# Mutational analysis of an antibody Fv against a DUF1918 domain-containing protein

The target, a DUF1918 domain-containing protein from Pseudonocardiaceae, is modelled with this sequence: MASRTYRVTDAAGREVRAGDQVTSFRGEPATFLRVTRGTEYNGTARVLVRWQDGWEHDYYDRVFDLTVETVTDGGTTPTG

The starting binder is an antibody Fv comprising heavy and light variable domains: VH: EVQLVESGGGLVQPGGSLKLSCAASGFTFSNHQIHWVRQASGKGLEWVGRIRSKANNYATAYAASMRGRLTISRDDSKNTAFLQMNSLKSDDTAMYYCVIETRLTLDQWGQGTLVTVSS VL: DIVMTQSPLSLSVTPGEPASISCRSSQSFVNNNGDTFLEWYLQKPGQSPQPLIYLESKRYSGVPDRFSGSGSGTDFTLKIIRVEAEDAGTYYCMQGAEVPFTFGQGTRLEIK

Predicted starting complex, target first:
């Protein structure tokens, strides 16, 4: 895959990185691992988490109240 | 081994109160949401409410039919959840289950405790 | 509240034959969280409910592969390829996407 970078933020706008705790929409904590699908496919994103018992599974970002943005090299909007 | 034991059920008159307990062992109780689900004899399952973990400020939610009459609480130091029931009505007669949510699933169910509301 | 409606409410099946149980929701519940939080539970006679299916189609650990879940929009189905005597009991669907969580009214499966 191309070298895509993702920026992940929580509902308070704080950046979320690999290893950080996130909380499901039902209140159970998990460890954020990485983005598994960015928004480029259909406007939705998926994230991989590790549950307390070690089991890993991916979910849509909104299951954990996260927002995933794709960051490209250069990172600029076309304004000039 | 995960275990859940409900207690505190029994016979109570309409208008009365009961406090149900759910004692848990075999897992890290403090990280999990705790749900209560009830079932009247010969009837289906009805979600009653839940309490979130400390990480989510112990936030509660209740079924509309139960709002104002129930309080769900927990004591993580004792691995115990509680369901305080007030102003009981005959149609609250049911088996009450404590349920632990794991990985977005109602995973482990206790054996239930029977509440009978009868005059 | 999202109403979950099951059909049939009761069915009787010869051992080794297939069974199919339908669950319909009064509204879609996918769009708030992305994943479809549709779950299936079995309550065997005299026992507490046990999970069978989560996320619409994923089998819970230890559930035999003769059980499968599927769905689209507001319509969901639990299928059992070849019913066995131990499958007797009442099956419930549940949505876990929005509070209050709601169950279908149950489908009693009897073995002939």
């Amino acid at each position: 895959m191309a070298s895509r970078t993702y920026r992940v933020t929580d509902a308070a706008g704080r950046e979320v990185r690999a290893g950080d705790q996130v909380t499901s929409f039902r209140g159970e904590p998990a460890t954020f691992l990485r983005v598994t699908r960015g928004t480029e496919y259909n406007g939705t994103a998926r994230v991989l988490v590790r549950w307390q018992d070690g089991w890993e599974h991916d979910y849509y970002d909104r299951v954990f109240d996260l927002t995933v943005e794709t960051v490209t090299d250069g990172g600029t909007t076309p304004t000039g | 081994e995960v275990q859940l034991v409900e207690s505190g059920g029994g016979l109570v008159q309409p208008g009365g109160s009961l406090k149900l307990s759910c004692a848990a062992s075999g897992f890290t109780f403090s990280n999990h949401q705790i749900h209560w689900v009830r079932q009247a004899s010969g009837k289906g399952l009805e979600w009653v409410g839940r309490i979130r973990s400390k990480a989510n400020n112990y936030a509660t939610a209740y079924a509309a039919s139960m709002r104002g009459r129930l309080t769900i609480s927990r004591d993580d130091s004792k691995n115990t959840a509680f369901l305080q029931m007030n102003s009981l009505k005959s149609d609250d007669t049911a088996m009450y289950y404590c349920v632990i949510e794991t990985r977005l699933t109602l995973d482990q169910w206790g054996q239930g405790t029977l509440v009978t509301v009868s005059s | 509240d999202i109403v979950m409606t099951q059909s049939p409410l009761s069915l009787s099946v010869t051992p080794g034959e297939p069974a199919s149980i339908s669950c319909r929701s009064s509204q879609s519940f996918v769009n708030n969280n992305g994943d479809t939080f549709l779950e299936w539970y079995l309550q065997k006679p005299g026992q507490s409910p046990q999970p069978l299916i989560y996320l619409e189609s994923k089998r819970y650990s230890g559930v035999p592969d003769r059980f499968s879940g599927s769905g689209s929009g507001t319509d969901f189905t639990l299928k059992i390829i070849r019913v066995e005597a131990e499958d007797a009991g009442t099956y419930y669907c549940m949505q876990g996407a929005e509070v209050p969580f709601t169950f279908g009214q149950g489908t009693r499966l009897e073995i002939k």

The site spans several strands, their adjoining loops and a short helical segment. One target loop presents F25 and R26, with E28 nearby. Target W51, W55 and Y59 offer aromatic surface, while R46 and D53 supply charges. In the starting design, heavy CDR-H3 meets target R26 and the tryptophans, and light CDR-L1 contacts target F25, R46 and the region from Y59 to V63.

Binder residues are labelled heavy or light, and numbering is sequential along each chain. All structures and binding effects described here are computed predictions, not measurements.

## Step 1. Heavy R103G and L104G

Both mutations remove CDR-H3 side chains. Heavy R103 forms a salt bridge with target D53 and lies against W51 and W55, while heavy L104 contacts target R26, W51 and Y59. The pair yields a binder predicted to grip far less firmly than the starting design, which is retained. No reliable binding mode emerges. Glycine probably sacrifices packing and makes the loop more flexible.

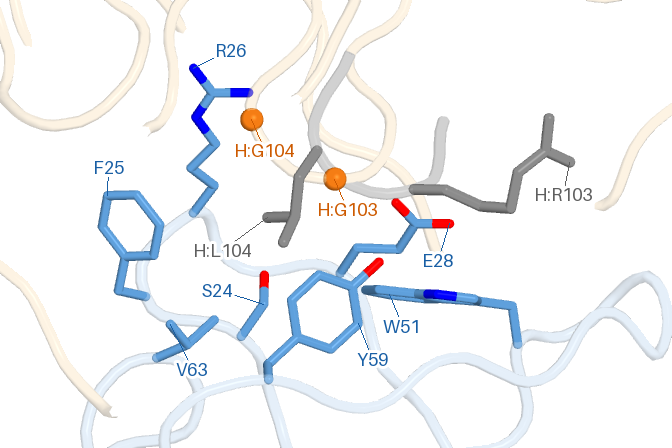
Heavy R103G and L104G overlaid on the earlier pose, with old side chains gray, new ones orange and target residues, including R26, W51 and Y59, blue. Throughout, dashed lines are the polar contacts of just the one model drawn; the text counts only contacts that most of the models share.

## Step 2. Heavy R103H and T105R

Heavy R103, the partner of target D53, becomes histidine, and heavy T105, which only grazes target R26, becomes arginine. Predicted binding is better than that of the starting design, and both mutations are carried forward. Heavy H103 keeps the tryptophan contacts and a backbone hydrogen bond to target E28, and now hydrogen-bonds to D53. Heavy R105 brushes target R26 and W55. The salt bridge appears dispensable, perhaps because a compact polar ring suits this aromatic and acidic patch, although neither mutation is tested alone.

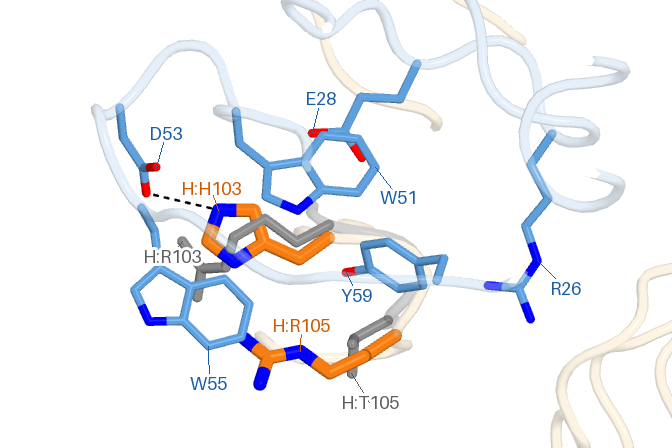
Heavy R103H and T105R beside target R26, E28, W51, D53 and W55.

## Step 3. Heavy H103Y and light A97P

Tyrosine replaces heavy H103 against target W51, D53 and W55, and proline replaces light A97, a marginal neighbour of target F25 and R26. The pair is predicted to be detrimental relative to the best design so far and is dropped. Heavy Y103 keeps the aromatic packing but bonds to the backbone of target D53. Light P97 rests on target F25, whose backbone loses its hydrogen bond with heavy R52. These altered polar contacts may outweigh the added packing.

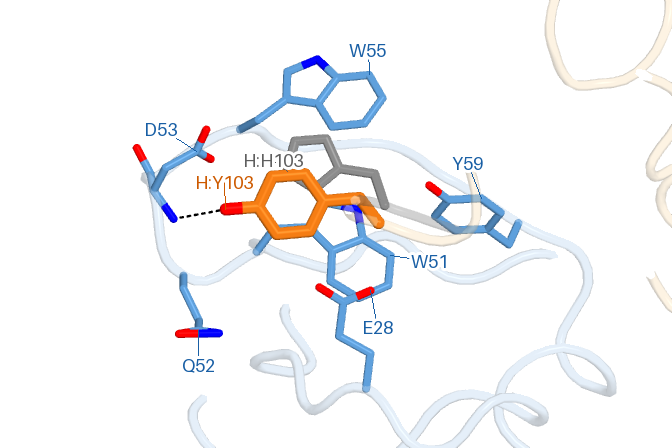
Heavy H103Y among target E28, W51, D53 and W55.

## Step 4. Heavy E101S and H103W

Heavy E101, which forms a salt bridge with target R26, becomes serine, and heavy H103, beside the target tryptophans, becomes tryptophan. Modelled affinity falls sharply, so the best design so far stands. The variant cannot be placed with confidence. Serine cannot supply the lost charge, and an indole may be too bulky at heavy position 103.

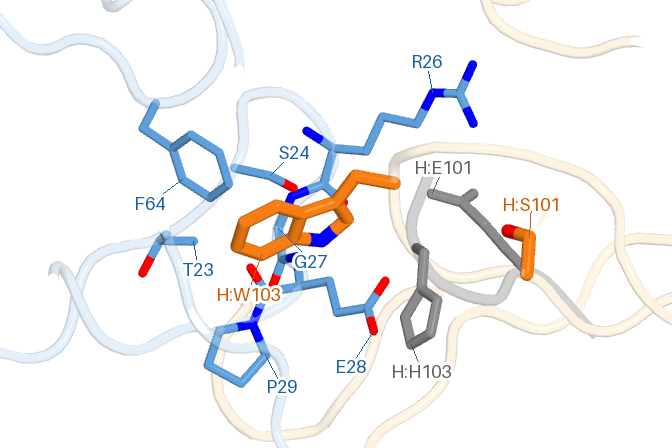
Heavy E101S and H103W superimposed on the earlier pose, near target R26 and E28.

## Step 5. Heavy E101G and light Y54N

Glycine removes the heavy E101 carboxylate facing target R26, and asparagine replaces light Y54, a framework residue at the edge of target W55 and H57. Grafting these onto the best design so far greatly loosens its predicted grip, and neither is kept. No dependable complex results. Loss of the charge pair, shared with step 4, is a plausible cause, though the missing tyrosine may contribute.

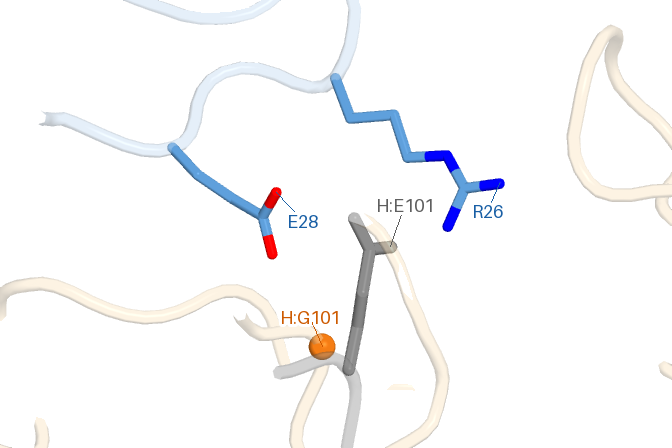
Heavy E101G with target R26 and E28.

## Step 6. Light N33G and D35V

In CDR-L1, light N33 lies against target F25. Light D35 forms a salt bridge with target R46, hydrogen-bonds to the Y60 backbone and touches V63. When glycine and valine are modelled in their places, the complex is strongly destabilized, and the variant is discarded. Its binding geometry is uncertain, but valine can reproduce neither polar interaction of aspartate, which probably deprives the loop of an anchor.

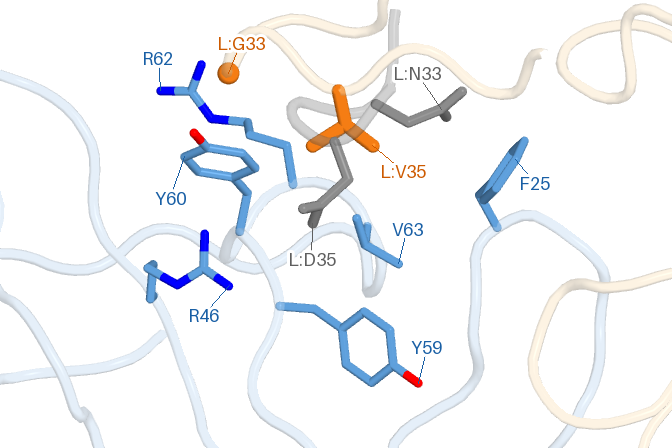
Light N33G and D35V near target F25, R46, Y60 and V63.

## Step 7. Heavy N56Q and light Y54I

Heavy N56 in CDR-H2, hydrogen-bonded to the backbone of target G27, is lengthened to glutamine. Light Y54, which skims target W55 and H57, becomes isoleucine. The resulting binder is expected to hold far less firmly than the best design so far and is set aside. Heavy Q56 still touches target G27 but loses the bond, and light I54 makes no persistent contact. A misplaced amide, the missing aromatic ring or both could be responsible.

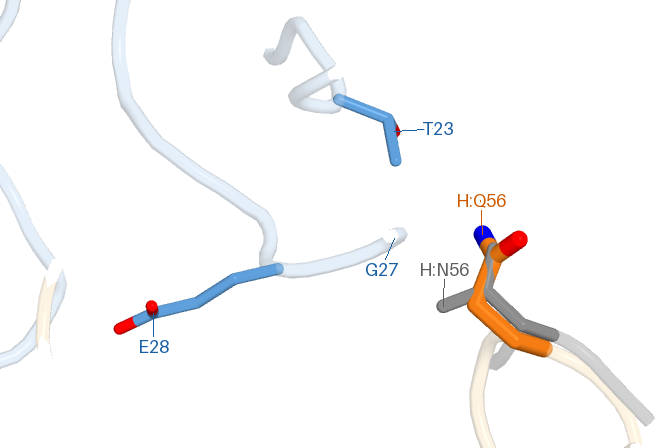
Heavy N56Q beside target T23, G27 and E28.

## Step 8. Heavy S53A and light F101W

Heavy S53, in faint contact with target G27, becomes alanine, and light F101, against target R26 in CDR-L3, becomes tryptophan. Computed binding is about equivalent to that of the best design so far, which is retained. Both new residues keep their predecessors' contacts, with gains and losses elsewhere. Light position 101 seems to accommodate a larger ring without evident benefit.

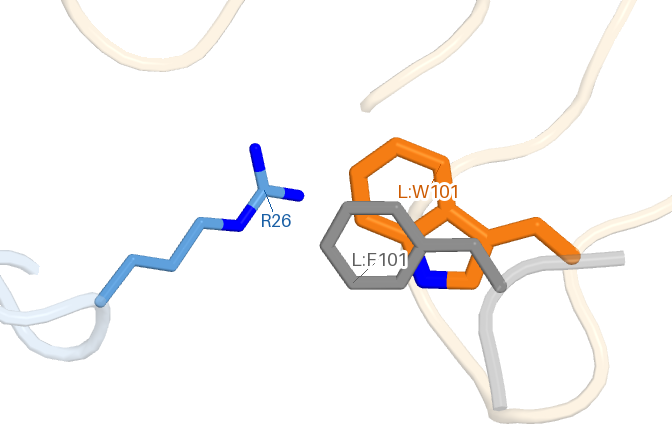
Light F101W next to target R26.

## Step 9. Heavy E101K and H103I

Lysine reverses the charge of heavy E101 opposite target R26, and isoleucine replaces heavy H103 at target W51, D53 and W55. The combination is predicted to be highly detrimental and is not adopted. No trustworthy placement is found. Lysine would be expected to repel target R26, while an isoleucine side chain cannot hydrogen-bond to D53.

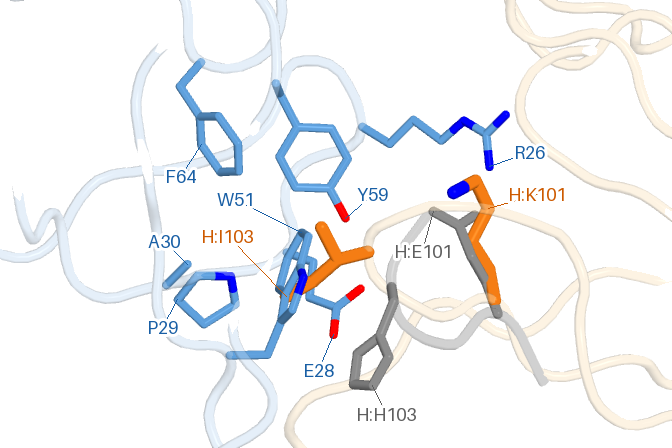
Heavy E101K and H103I overlaid on the earlier pose, with target R26, E28, W51 and Y59.

## Step 10. Heavy H103P and light K58Y

Heavy H103, whose backbone bonds to target E28, becomes proline, and light K58, a CDR-L2 residue resting on target H57, becomes tyrosine. Predicted affinity drops far below that of the best design so far, which stands. The binding mode is unresolved. Proline lacks an amide hydrogen and restricts the backbone, so it may disrupt CDR-H3, but the light mutation cannot be excluded as a cause.

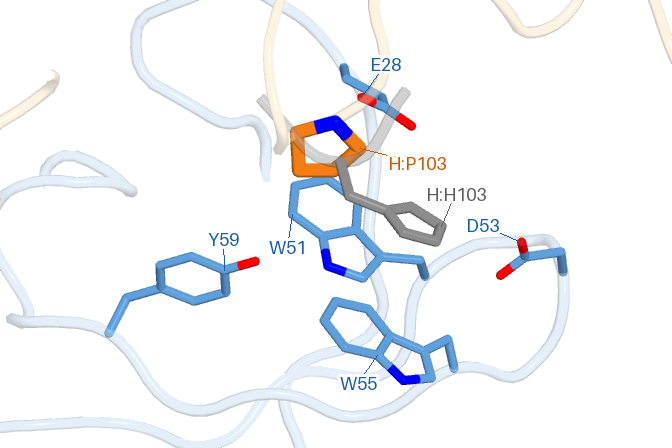
Heavy H103P placed on the earlier pose, among target E28, W51, D53 and W55.

## Step 11. Heavy L104I and light F101Y

Heavy L104, nestled among target S24, F25, R26, W51 and Y59, becomes isoleucine, and light F101, beside target R26, becomes tyrosine. Adding these to the best design so far leaves its modelled grip essentially unchanged, and they are not carried forward. Both retain their packing partners, although the backbone hydrogen bond at heavy position 104 moves from target R26 to E28. Preserved hydrophobic volume and aromatic character probably explain the tolerance.

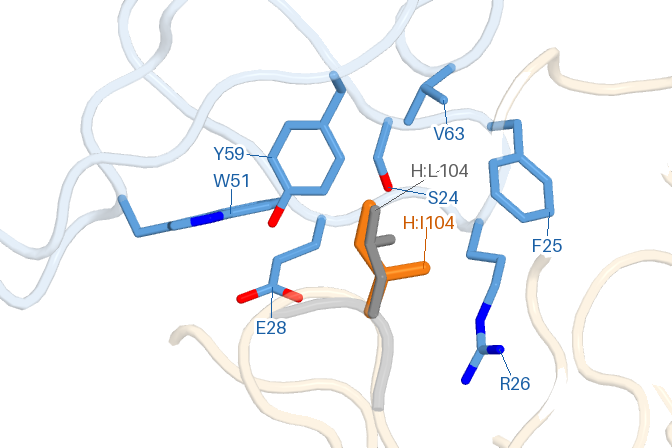
Heavy L104I among target S24, F25, R26, E28, W51 and Y59.

## Step 12. Heavy N31A and light Y54L

Alanine replaces heavy N31, which hydrogen-bonds to target Q52 from CDR-H1, and leucine replaces light Y54 near target W55 and H57. The modelled complex is severely destabilized, and the pair is rejected. The new contacts cannot be assigned reliably. The lost amide may matter, but every replacement of light Y54 so far accompanies a large decline, suggesting a greater role than its slight contacts imply.

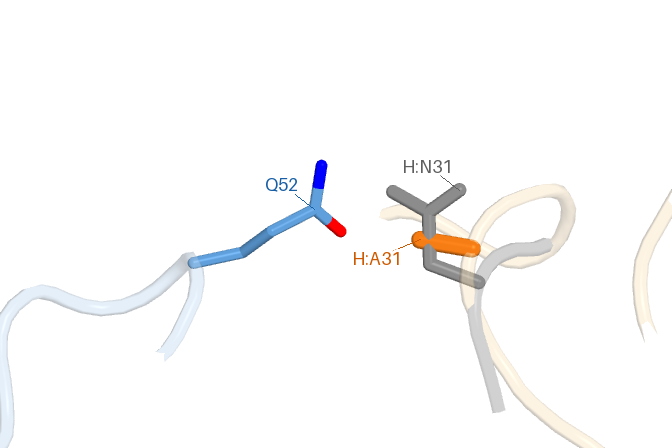
Heavy N31A with target Q52.

## Step 13. Heavy A55L and light G96T

Heavy A55 in CDR-H2, which has no consistent target contact, becomes leucine. Light G96 in CDR-L3, bonded through its backbone to target R26, becomes threonine. This yields a binder predicted to grip more firmly, and it becomes the best design so far. Light T96 keeps the backbone bond and adds a side-chain hydrogen bond to target R26. Heavy L55 just reaches target T23 and G27, and light Y54 now packs against and bonds to target H57. Fuller hydrogen bonding of the arginine is a plausible contributor, though the mutations' effects are not separated.

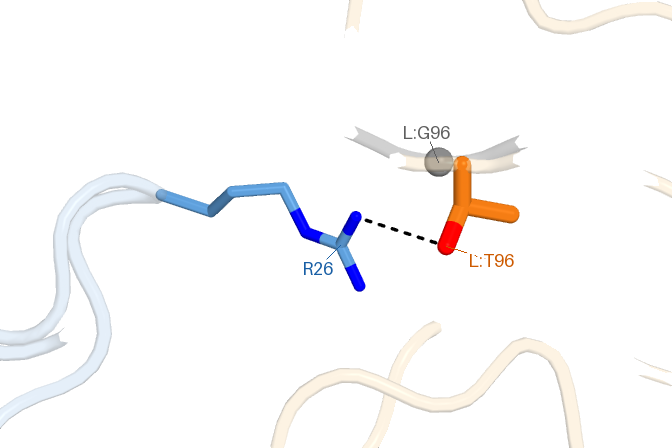
Light G96T next to target R26.

## Step 14. Heavy R105S and light D35Y

Heavy R105, now lying on target W55, becomes serine, and light D35, the partner of target R46 and the Y60 backbone, becomes tyrosine. Predicted binding is far worse, so neither mutation is kept. Heavy S105 leaves target W55. Light Y35 contacts target Y59, Y60 and V63 but makes neither of the aspartate's polar interactions. Together with step 6, this suggests that packing cannot substitute for the carboxylate.

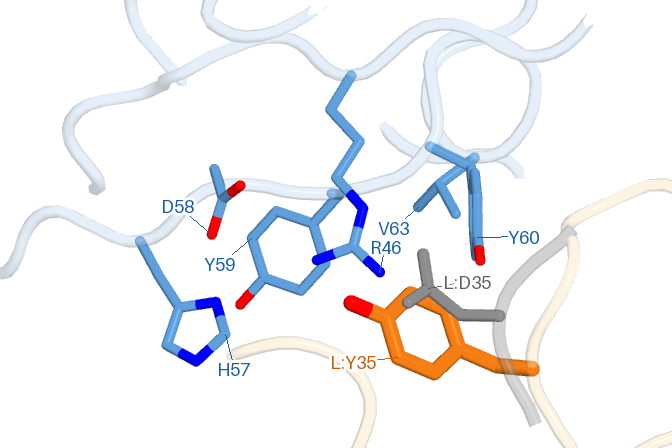
Light D35Y near target R46, Y59, Y60 and V63.

## Step 15. Heavy T102I and light G34V

Heavy T102, which grazes target E28, becomes isoleucine, and light G34, at the fringe of target Y60 and R62, becomes valine. The pair is predicted to be beneficial and joins the best design so far. Heavy I102 remains peripheral, whereas light V34 settles against target F25. Neighbouring light N33, D35 and F37 gain contacts with target R62, Y59 and R26, respectively. A better-seated CDR-L1 may explain the gain, although isoleucine could also shape CDR-H3. Losses include the bond from heavy N56 to target G27, which therefore appears not to be essential.

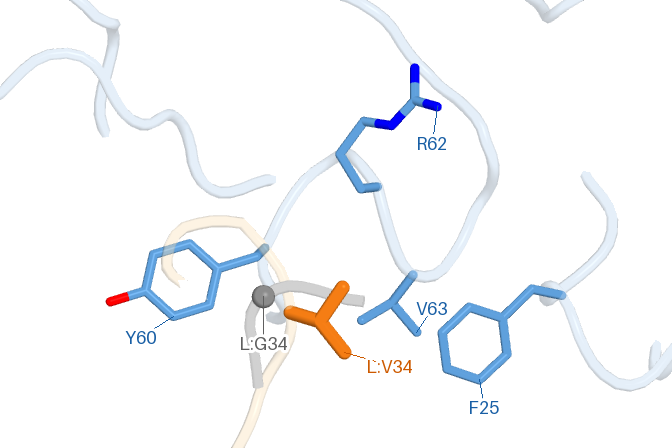
Light G34V with target F25, Y60, R62 and V63.

## Step 16. Light N33D and F37D

Aspartate replaces both light N33, which touches target T44 and R62, and light F37, which covers target F25, R26 and V63. Computed affinity decreases steeply, and the variant is dropped. Light D33 disengages, and light D37 retains only target F25. Light V34 loses its packing and light D35 its salt bridge. Removing an aromatic ring while crowding negative charges together probably unseats the loop.

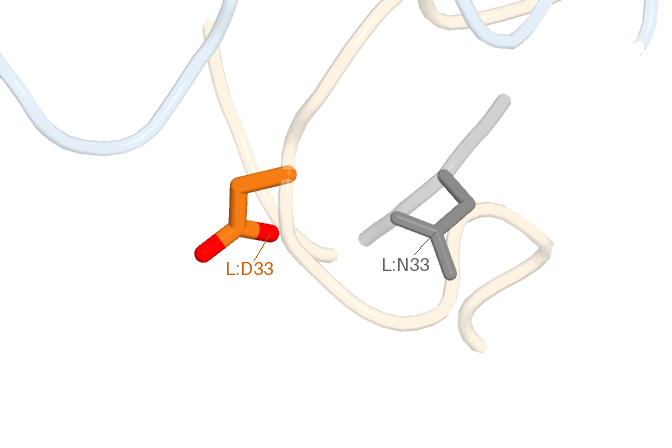
Light N33D with the old binder overlaid on the new pose and no target residue close enough to draw.

## Step 17. Light N32W and V34I

Light N32, in slight contact with target T44, becomes tryptophan, and light V34, against target F25, becomes isoleucine. When these are modelled, the complex is about as stable as before, and the best design so far is retained. Light W32 finds no lasting partner, while light I34 touches target F25 and V63. The extra packing brings no clear gain, for reasons the contacts do not reveal.

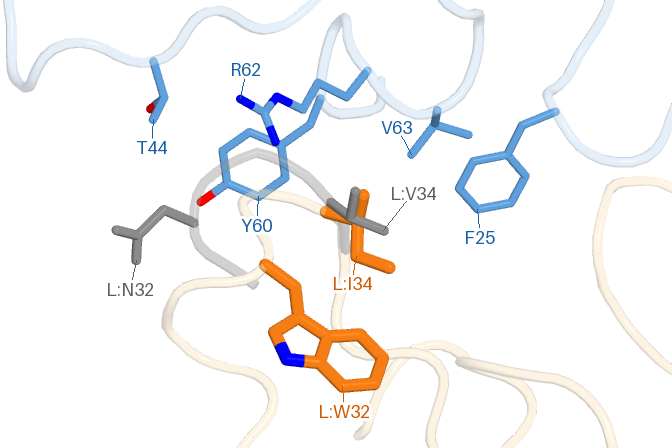
Light N32W and V34I near target F25, T44 and V63.

## The final design and what the target favors

The best design overall comes from step 15 and has this sequence: VH: EVQLVESGGGLVQPGGSLKLSCAASGFTFSNHQIHWVRQASGKGLEWVGRIRSKLNNYATAYAASMRGRLTISRDDSKNTAFLQMNSLKSDDTAMYYCVIEIHLRLDQWGQGTLVTVSS VL: DIVMTQSPLSLSVTPGEPASISCRSSQSFVNNNVDTFLEWYLQKPGQSPQPLIYLESKRYSGVPDRFSGSGSGTDFTLKIIRVEAEDAGTYYCMQTAEVPFTFGQGTRLEIK

It carries heavy A55L, T102I, R103H and T105R with light G34V and G96T. It is predicted to bind far better than the starting design, through a confidently modelled interface.

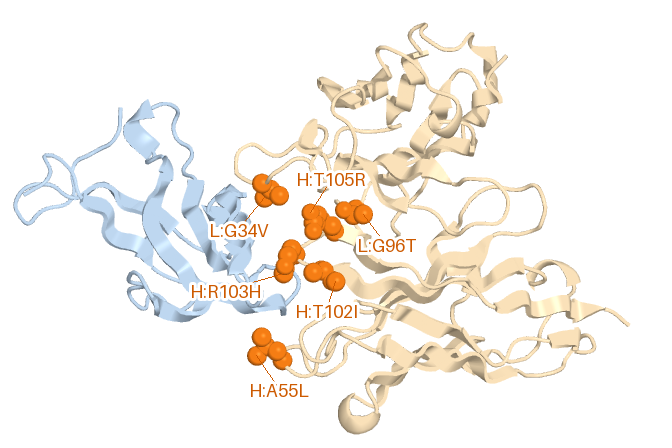
The final complex, with the target pale blue, the binder pale orange and side chains that differ from the start as orange spheres.

Because mutations come in pairs, preferences at single positions remain inferences. Around target R26, the predictions favor an acidic residue at heavy 101, a small hydrogen-bonding side chain at light 96, and leucine or isoleucine at heavy 104. Against target W51, D53 and W55, they favor histidine at heavy 103 accompanied by arginine at heavy 105.

In CDR-L1, they favor aspartate at light 35 for target R46 and the Y60 backbone, with valine or isoleucine at light 34 and phenylalanine at light 37 against target F25. Light Y54 and heavy N31 are best retained for target H57 and Q52, respectively.

The predictions disfavor removing or reversing the acidic anchors, introducing glycine or proline at the contacting positions of CDR-H3, placing larger rings at heavy 103, and exchanging hydrophobic surface in CDR-L1 for additional negative charge.